# Recognizing a helix and its adjoining loop on a bacterial pyrophosphokinase

An exposed helix poses an awkward problem for a binder. Its acidic and polar side chains are already well solvated, so a partner must repay the cost of displacing water while fitting the nonpolar patches between them. The site in this study was such a helix, with its adjoining loop, on 2-amino-4-hydroxy-6-hydroxymethyldihydropteridine pyrophosphokinase from a Bacteroidales bacterium. All structures and binding effects were computed rather than measured, and may be mistaken.

Target sequence: MHKVLLGIGTNTDVCFNMEQAIDYLLSYFPSIKFTSTIKTEAYGENYTAPFLNSLAYFETYKSKDEVELKLKAIEKKMGRKTSHKTEGKIIIDIDLIKWDNEVLKPNDFKRDYMHELMLEVQKFVDDL

Starting minibinder, 63 residues: MLLLKLEDQFEEFIENYLYIKNNKSLSEERKVRIISKMIDYPPEDIREIIEKDKKEEKKKKKR

In silico complex, binder last:
């Protein structure tokens, strides 16, 4: 059983795209838990709008590669295209941040909002 | 073997479907949307399937 932490972000149609991503993740990982969503300022010069961000936690017997393939498939189904980056648009990003004890995205943990959301994640883990 | 993989995928689908269907924290509309994404079927068709499934469960309990 692997412990999985995801980061979810969008700066375009943010309420709709966050809800769609949550529903897709529930369809593949039905026991997944989500933190509150928070609005953050755009990080980087190319982005045109503020972000809505959330974390998600679940446990799985699937491999890391299988989980990553599902995340990429969700992004593709939601219409993510490389041309969106040049327009500063992120329809959806679903990142694998941590796999068991391995931190895959250490820079994401340095962001201001991560402390509050990680407290929520810790409650999901403690309730197991 | 292909047949064993198909059986495993079907069992996982059934487990995921039942988990969502029986989740009391989800509204019925949200359940329909999630299951619709699970099998790539229109939400209206999913709603009809769920209602039919509920009728069959009631019949089994009365017998």
């Amino acid at each position: 059983m692997h412990k999985v932490l995801l980061g979810i972000g969008t700066n375009t149609d943010v309420c709709f795209n966050m809800e769609q991503a949550i529903d897709y993740l529930l369809s593949y990982f039905p026991s997944i838990k989500f933190t509150s969503t928070i609005k953050t300022e755009a990080y980087g010069e190319n982005y045109t709008a503020p972000f809505l961000n959330s974390l998600a936690y679940f446990e799985t017997y699937k491999s890391k590669d299988e989980v990553e393939l599902k995340l990429k498939a969700i992004e593709k189904k939601m219409g993510r295209k490389t041309s969106h980056k040049t327009e500063g648009k992120i329809i959806i990003d679903i990142d694998l941040i941590k796999w068991d004890n391995e931190v895959l995205k250490p820079n994401d943990f340095k962001r201001d909002y991560m402390h509050e959301l990680m407290l929520e994640v810790q409650k999901f883990v403690d309730d197991l | 073997m292909l047949l064993l993989k198909l059986e495993d995928q079907f069992e996982e689908f059934i487990e995921n479907y039942l988990y969502i269907k029986n989740n009391k924290s989800l509204s019925e509309e949200r359940k329909v949307r999630i299951i619709s994404k699970m099998i790539d079927y229109p939400p209206e068709d999913i709603r009809e399937i769920i209602e039919k499934d509920k009728k069959e469960e009631k019949k089994k309990k009365k017998r």

The binder's second helix lay against target residues E19 through Y28, while its first helix met the target loop at P30 and S31 and reached target K62. Each round made substitutions in the reference, meaning the best design up to that point, and was judged against it.

## The charged contacts and their neighbours

Round 1 combined E12I, N16L and R33D. On the first helix, binder E12 had formed a salt bridge with target K62, and N16 had rested on target P30; on the second, R33 had paired with target E19 and D23. Predicted affinity was far lower, and the starting design remained the reference. The variant could not be placed reliably on the target. An aspartate facing acidic residues was a plausible source of repulsion, although its effect could not be separated from those of the other substitutions.

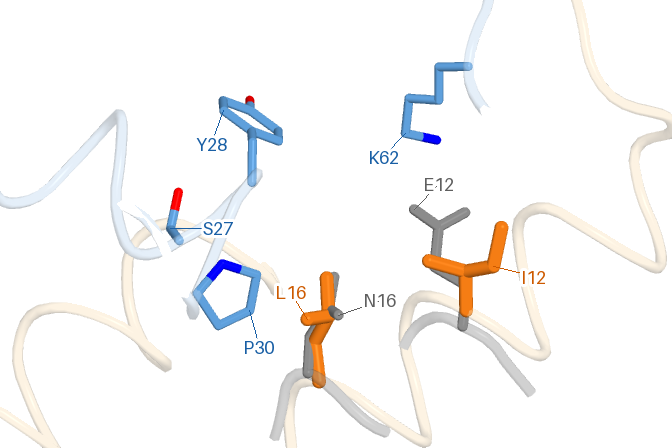
Binder N16L and E12I, overlaid on the reference pose near target S27, Y28, P30 and K62, with old side chains gray, new ones orange and target residues blue. These views use one predicted model apiece and draw its polar contacts as dashes; a bond that most other predictions lack is treated as absent in the text.

Round 2 made R30Q, R33F and M38V, all in the second helix. Both arginines had paired with target D23, R33 had also reached target E19, and M38 had touched target S27. The variant was far inferior by the score, and no dependable binding geometry emerged. Withdrawing positive charge from the acidic patch probably contributed, but the shorter side chain at position 38 may also have mattered.

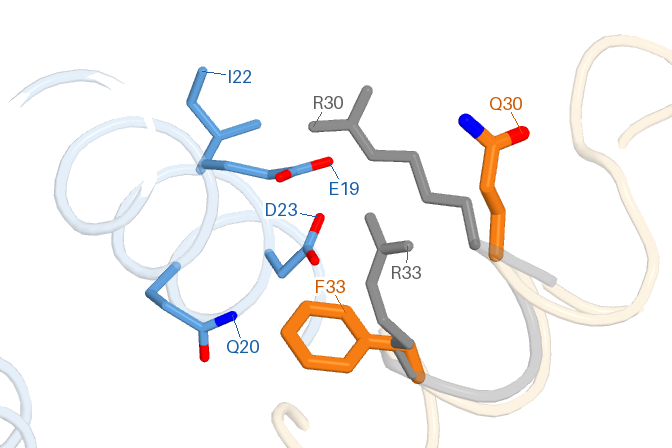
Binder R30Q and R33F, overlaid on the reference pose beside target E19, Q20, I22 and D23.

In round 3, E12S and R30N replaced the binder's salt-bridge partners for target K62 and D23, respectively. Predicted affinity fell sharply, and the arrangement of the complex became uncertain. Serine and asparagine can form hydrogen bonds, but they lack the charge and reach of the original residues, which may have been needed at either position or both.

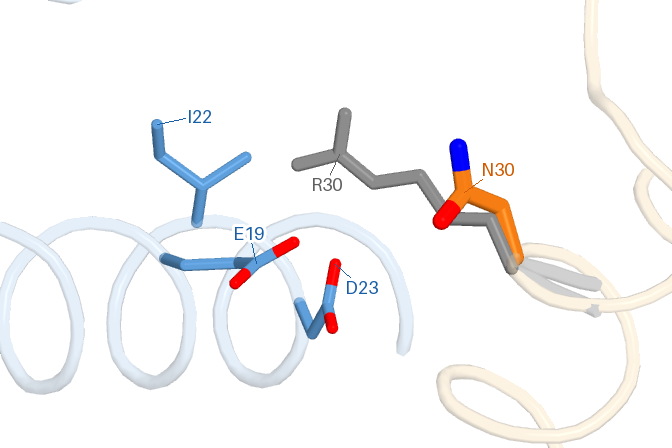
Binder R30N, overlaid on the reference pose near target E19, I22 and D23.

## The helix face and the proline loop

Round 4 tested I34L alone. Binder I34 sat midway along the second helix, against target D23, L26 and S27. The leucine variant had a far lower predicted affinity and no well-defined position on the target. Because these side chains are isomers of similar hydrophobicity, the result pointed to shape. Isoleucine branches at the beta carbon, next to the backbone, whereas leucine branches one carbon farther out, where the target may have left less room.

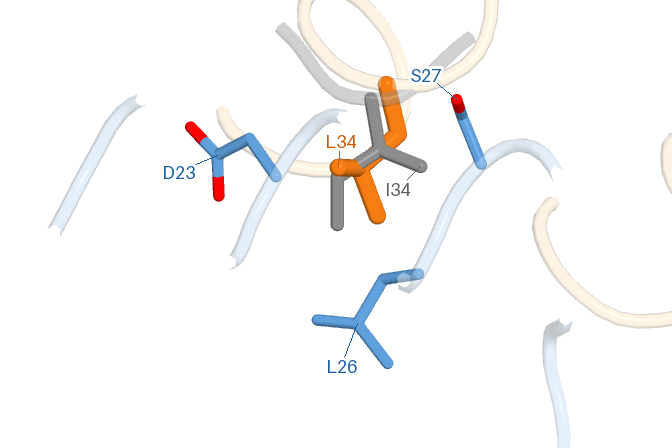
Binder I34L with target D23, L26 and S27.

Round 5 paired I34R, at the same central contact, with K37T. Binder K37 had hydrogen-bonded to target Q20 and lain along target D23 and Y24. By the score, the pair was far inferior, and the model offered no trustworthy contacts. Arginine may have crowded the space between the helices, and threonine may have fallen short of the surface that lysine covered.

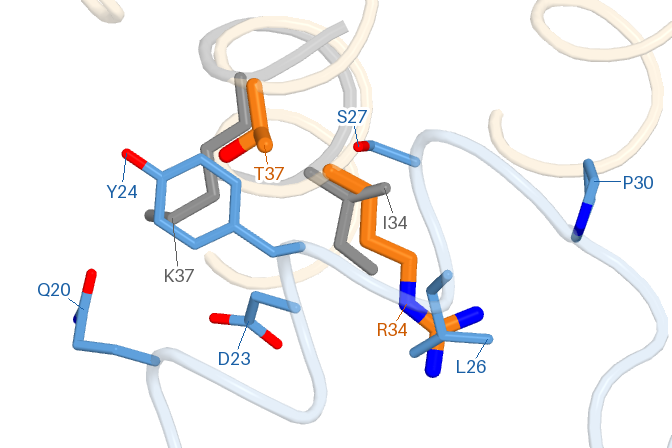
Binder I34R and K37T, overlaid on the reference pose with target Q20, D23, Y24, L26, S27 and P30.

Round 6 introduced Y19R into the first helix, where the tyrosine had covered target P30 and S31. Predicted affinity was lower, and the binding mode was left unresolved. Aromatic rings often stack well against proline, so a flexible, charged arginine was probably a poorer match for this loop.

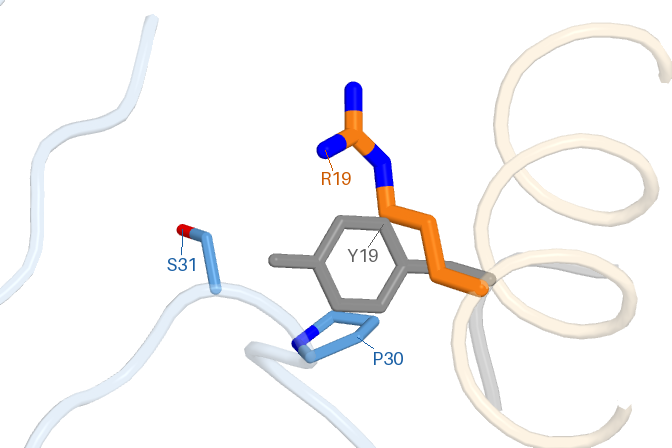
Binder Y19R beside target P30 and S31.

Round 7 brought together I34V and M38R. The isoleucine had contacted target D23, L26 and S27, and the methionine had shared S27. Predicted affinity was about the same, so the reference was kept. Binder V34 retained the isoleucine's partners, while R38 lay against target S27 and Y28 and hydrogen-bonded to the S27 backbone. Elsewhere, binder I20 and binder L26 both met target L26, and binder R30 gained a salt bridge to target E19. The added contacts brought no net benefit, suggesting either that both substitutions mattered little or that they offset each other.

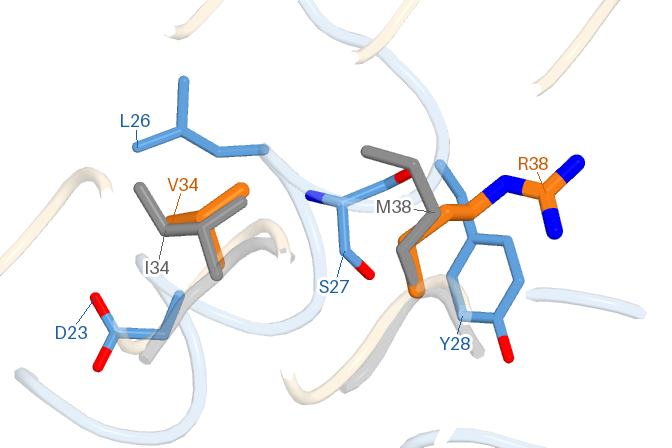
Binder I34V and M38R with target D23, L26, S27 and Y28.

In round 8, E12W alone replaced the first-helix glutamate that had paired with target K62. This design was far inferior by the score and could not be positioned with confidence. Loss of the salt bridge would fit the earlier rounds that altered E12, although the bulk of tryptophan offered another explanation here.

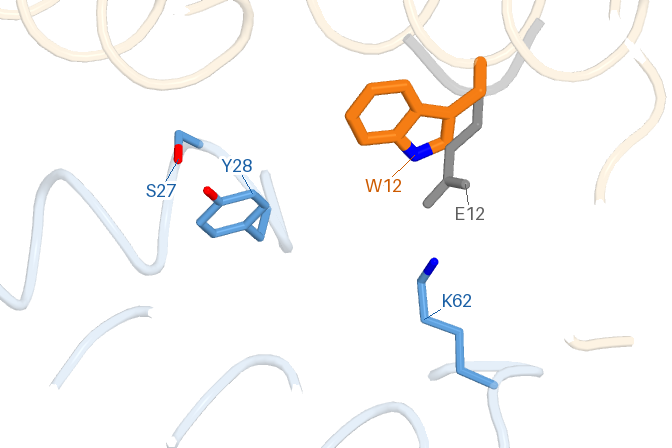
Binder E12W near target S27, Y28 and K62.

Round 9 combined N16G, Y19N and M38I. Binder N16 and Y19 had both touched target P30, Y19 had also met target S31, and M38 had rested on target S27. The result was a lower predicted affinity, with no reliable picture of the interface. Smaller side chains may have uncovered the proline, and glycine may have loosened the first helix, but no single cause was isolated.

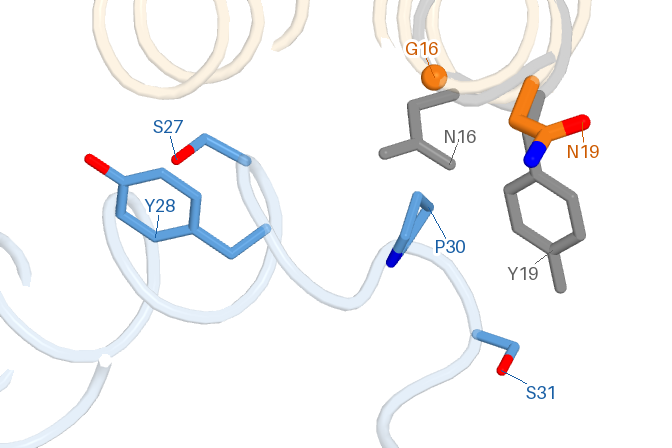
Binder Y19N and N16G, overlaid on the reference pose near target S27, Y28, P30 and S31.

Round 10 made I34V by itself, trimming one carbon from the side chain facing target D23, L26 and S27. Predicted affinity was far higher, and this design became the reference. Valine kept the same partners. Binder I20 now reached target L26, and binder R30 paired with target E19 and lay against target I22, although binder K37 lost its hydrogen bond to target Q20.

Valine preserved beta branching in a smaller volume, which probably let the neighbouring side chains settle closer to the target. The comparison also clarified round 7: in the presence of V34, M38R had erased a large predicted gain despite its new hydrogen bond. The cost of partly desolvating an arginine was one possible reason.

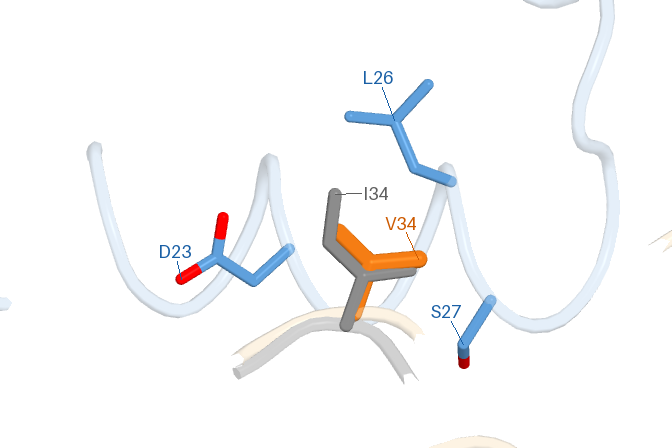
Binder I34V against target D23, L26 and S27.

## The rim of the interface and beyond

Round 11 introduced N23R in the loop after the binder's first helix, I39T in the second helix and I46A in the third. None of the old residues had been in steady contact with the target. The variant was superior by the score, and all three substitutions were carried forward. Binder R23 hydrogen-bonded to the backbone of target P30 and I32, and the bond from binder K37 to target Q20 returned. T39 and A46 made no lasting contact. Arginine is long and donates hydrogen bonds readily to exposed carbonyls, making it the likeliest contributor, though it was not tested alone.

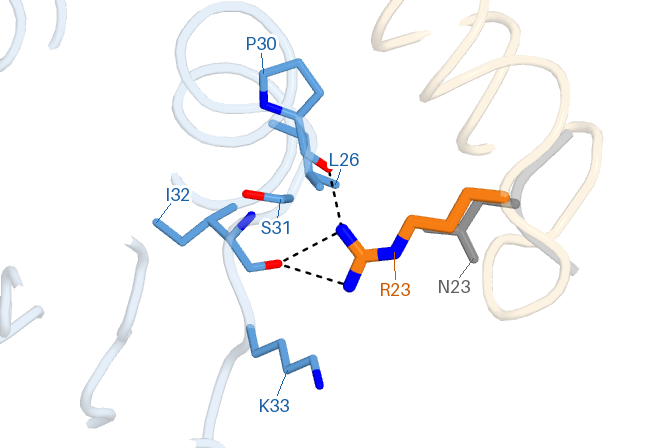
Binder N23R with target L26, P30, S31, I32 and K33.

Round 12 placed L4R, Q9D and F10D in the binder's amino-terminal loop, at positions that had no persistent partner on the target. Predicted affinity was essentially unchanged, and the substitutions were not retained. The new residues also stayed clear of the target, presumably leaving their charges in water.

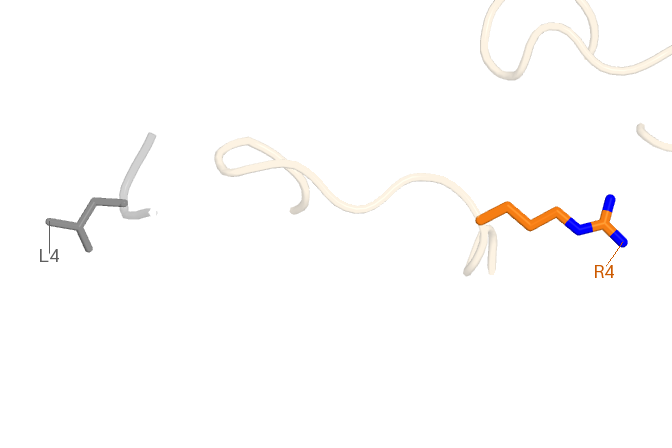
Binder L4R, with the reference binder overlaid on the new pose and no target residue near enough to draw.

## The central contact and its flanks

Round 13 combined Y19Q and R33L. Binder Y19 had lain over target P30 and S31, while R33 had formed salt bridges with target E19 and D23 and pressed against the latter. Predicted affinity dropped far below that of the reference, and no convincing complex was obtained. The variant had given up both an aromatic ring at the loop and a positive charge at the acidic patch, and either loss could have been costly.

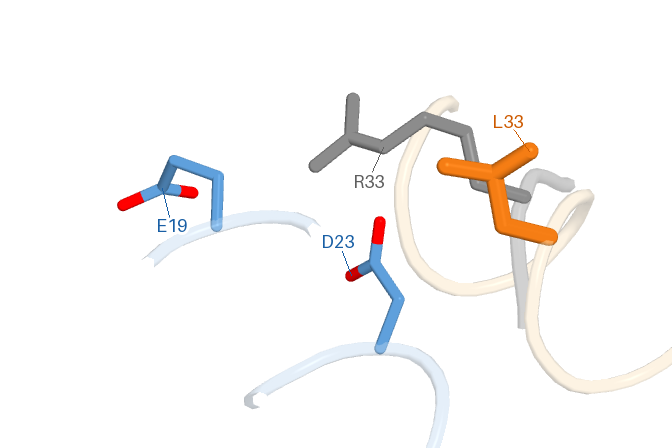
Binder R33L, overlaid on the reference pose beside target E19 and D23.

In round 14, Y19L replaced the same ring over target P30 and S31, and V34F replaced the valine against target D23, L26 and S27. The design proved far inferior by the score, with its placement in doubt. Phenylalanine was probably too large for a position that had not accommodated leucine, although removing the tyrosine may have added to the penalty.

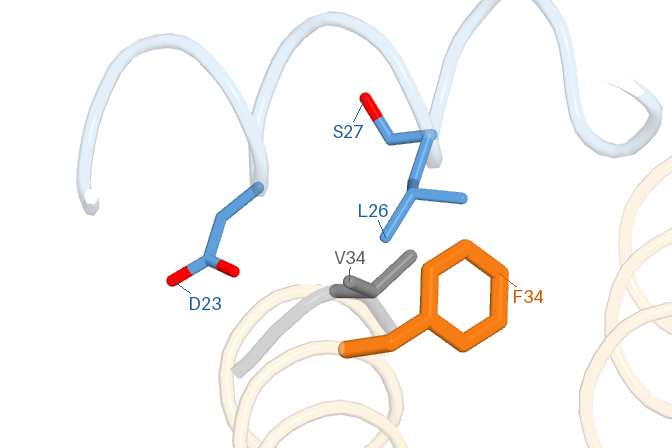
Binder V34F with target D23, L26 and S27.

Round 15 tested V34A alone, reducing the side chain that met target D23, L26 and S27 to a methyl group. Predicted affinity was far lower, and the model no longer settled on a binding mode. Alanine presumably left a gap between the helices. Together with the isoleucine and leucine designs, this suggested a narrow optimum in both size and shape, centred on valine.

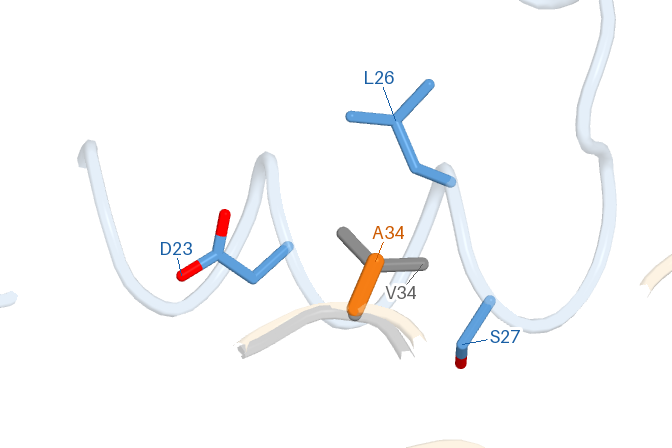
Binder V34A, overlaid on the reference pose against target D23, L26 and S27.

Round 16 made I20L, R23Y and V34L. Binder I20 had touched target L26 and P30, R23 had bonded to the backbone of target P30 and I32, and V34 had occupied the central contact. By the score the variant was far inferior, and its contacts could not be assigned reliably. Leucine at position 34 had already been unfavourable alone and might have accounted for the decline, so little could be concluded about the other substitutions.

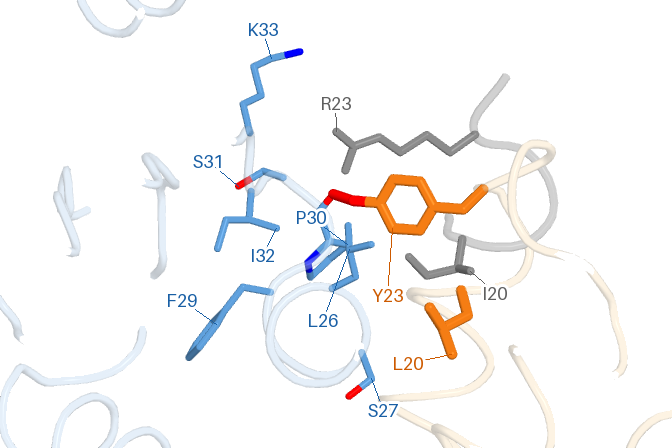
Binder R23Y and I20L near target L26, S27, F29, P30, S31, I32 and K33.

## Positions outside the contact surface

Round 17 paired F10D, in the amino-terminal loop, with I35V, in the second helix. Neither old residue had consistently touched the target. Predicted affinity was higher, and the design became the reference. The new residues made no steady contact either, so the interface did not explain the gain. An effect on the binder's own conformation was possible. F10D had also been part of the neutral round 12, but neither round isolated it.

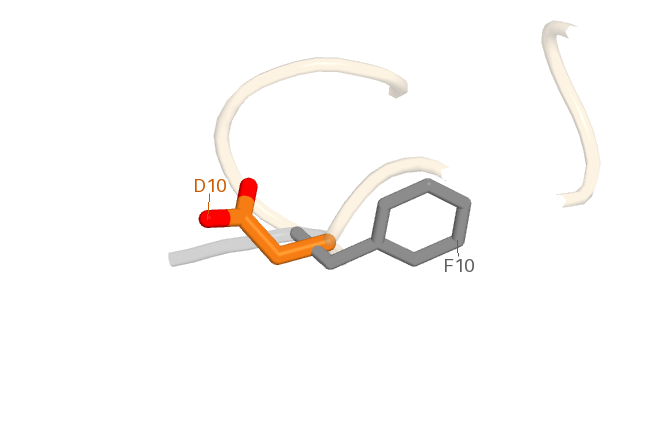
Binder F10D, with no target residue close enough to be shown.

Round 18 introduced P43L in the third helix, where the proline had no regular contact with the target. The variant was about level with the reference by the score and was not adopted. Leucine likewise found no partner, and the backbone constraint imposed by proline appeared to matter little here.

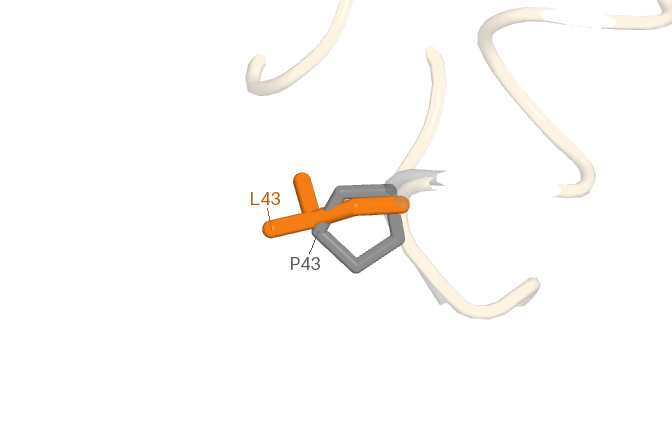
Binder P43L, with no target residue within drawing distance.

Round 19 combined D40G, in the loop after the second helix, with K61G, near the end of the third. Both old residues had lain outside the interface. Predicted affinity scarcely moved, and the reference stood. Neither glycine engaged the target, and the charges removed were probably too remote to have much influence.

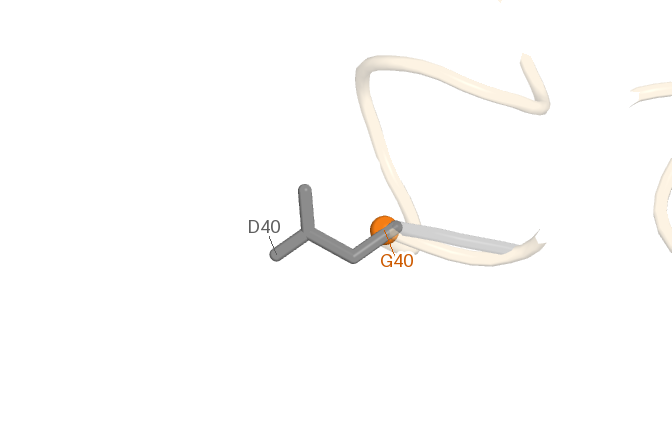
Binder D40G, with no target residue nearby to display.

## The interface as a whole

The best design was that of round 17, carrying F10D, N23R, I34V, I35V, I39T and I46A. Its predicted affinity was far higher than that of the starting design, and its interface was modelled with confidence.

Final sequence: MLLLKLEDQDEEFIENYLYIKNRKSLSEERKVRVVSKMTDYPPEDAREIIEKDKKEEKKKKKR

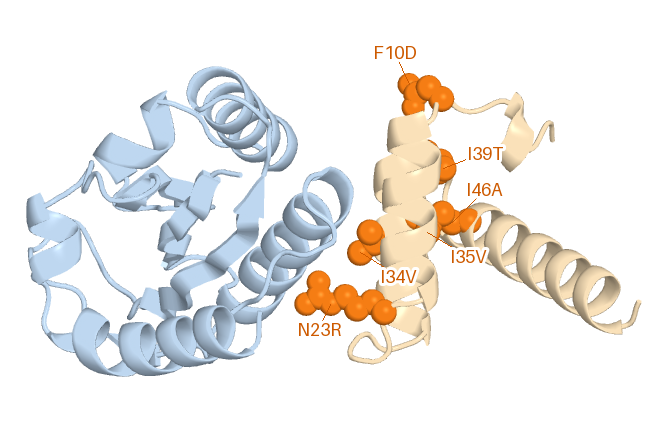
The whole final complex, with the target pale blue, the binder pale orange and side chains that differ from the start as orange spheres.

The predictions favoured a closely fitted nonpolar centre flanked by complementary charges. The clearest preference was for a small, beta-branched valine at binder position 34, against target D23, L26 and S27. Beside it, binder R30 and R33 supplied long, positive side chains for target E19 and D23, while binder K37 reached target Q20 and Y24, although these positions were only ever changed along with others. Binder M38 covered target S27, and binder E12 provided a negative charge for target K62.

At the target loop, the predictions favoured an aromatic binder Y19 over P30 and S31, supported by binder N16 and I20, and probably an arginine at binder position 23 to reach the backbone of target P30 and I32. They argued against leucine, alanine and probably any bulky residue at binder position 34, against arginine at positions 19 and 38, and against removing the interface charges. Positions away from the target tolerated varied chemistry, whereas at the centre a single carbon changed predicted affinity greatly.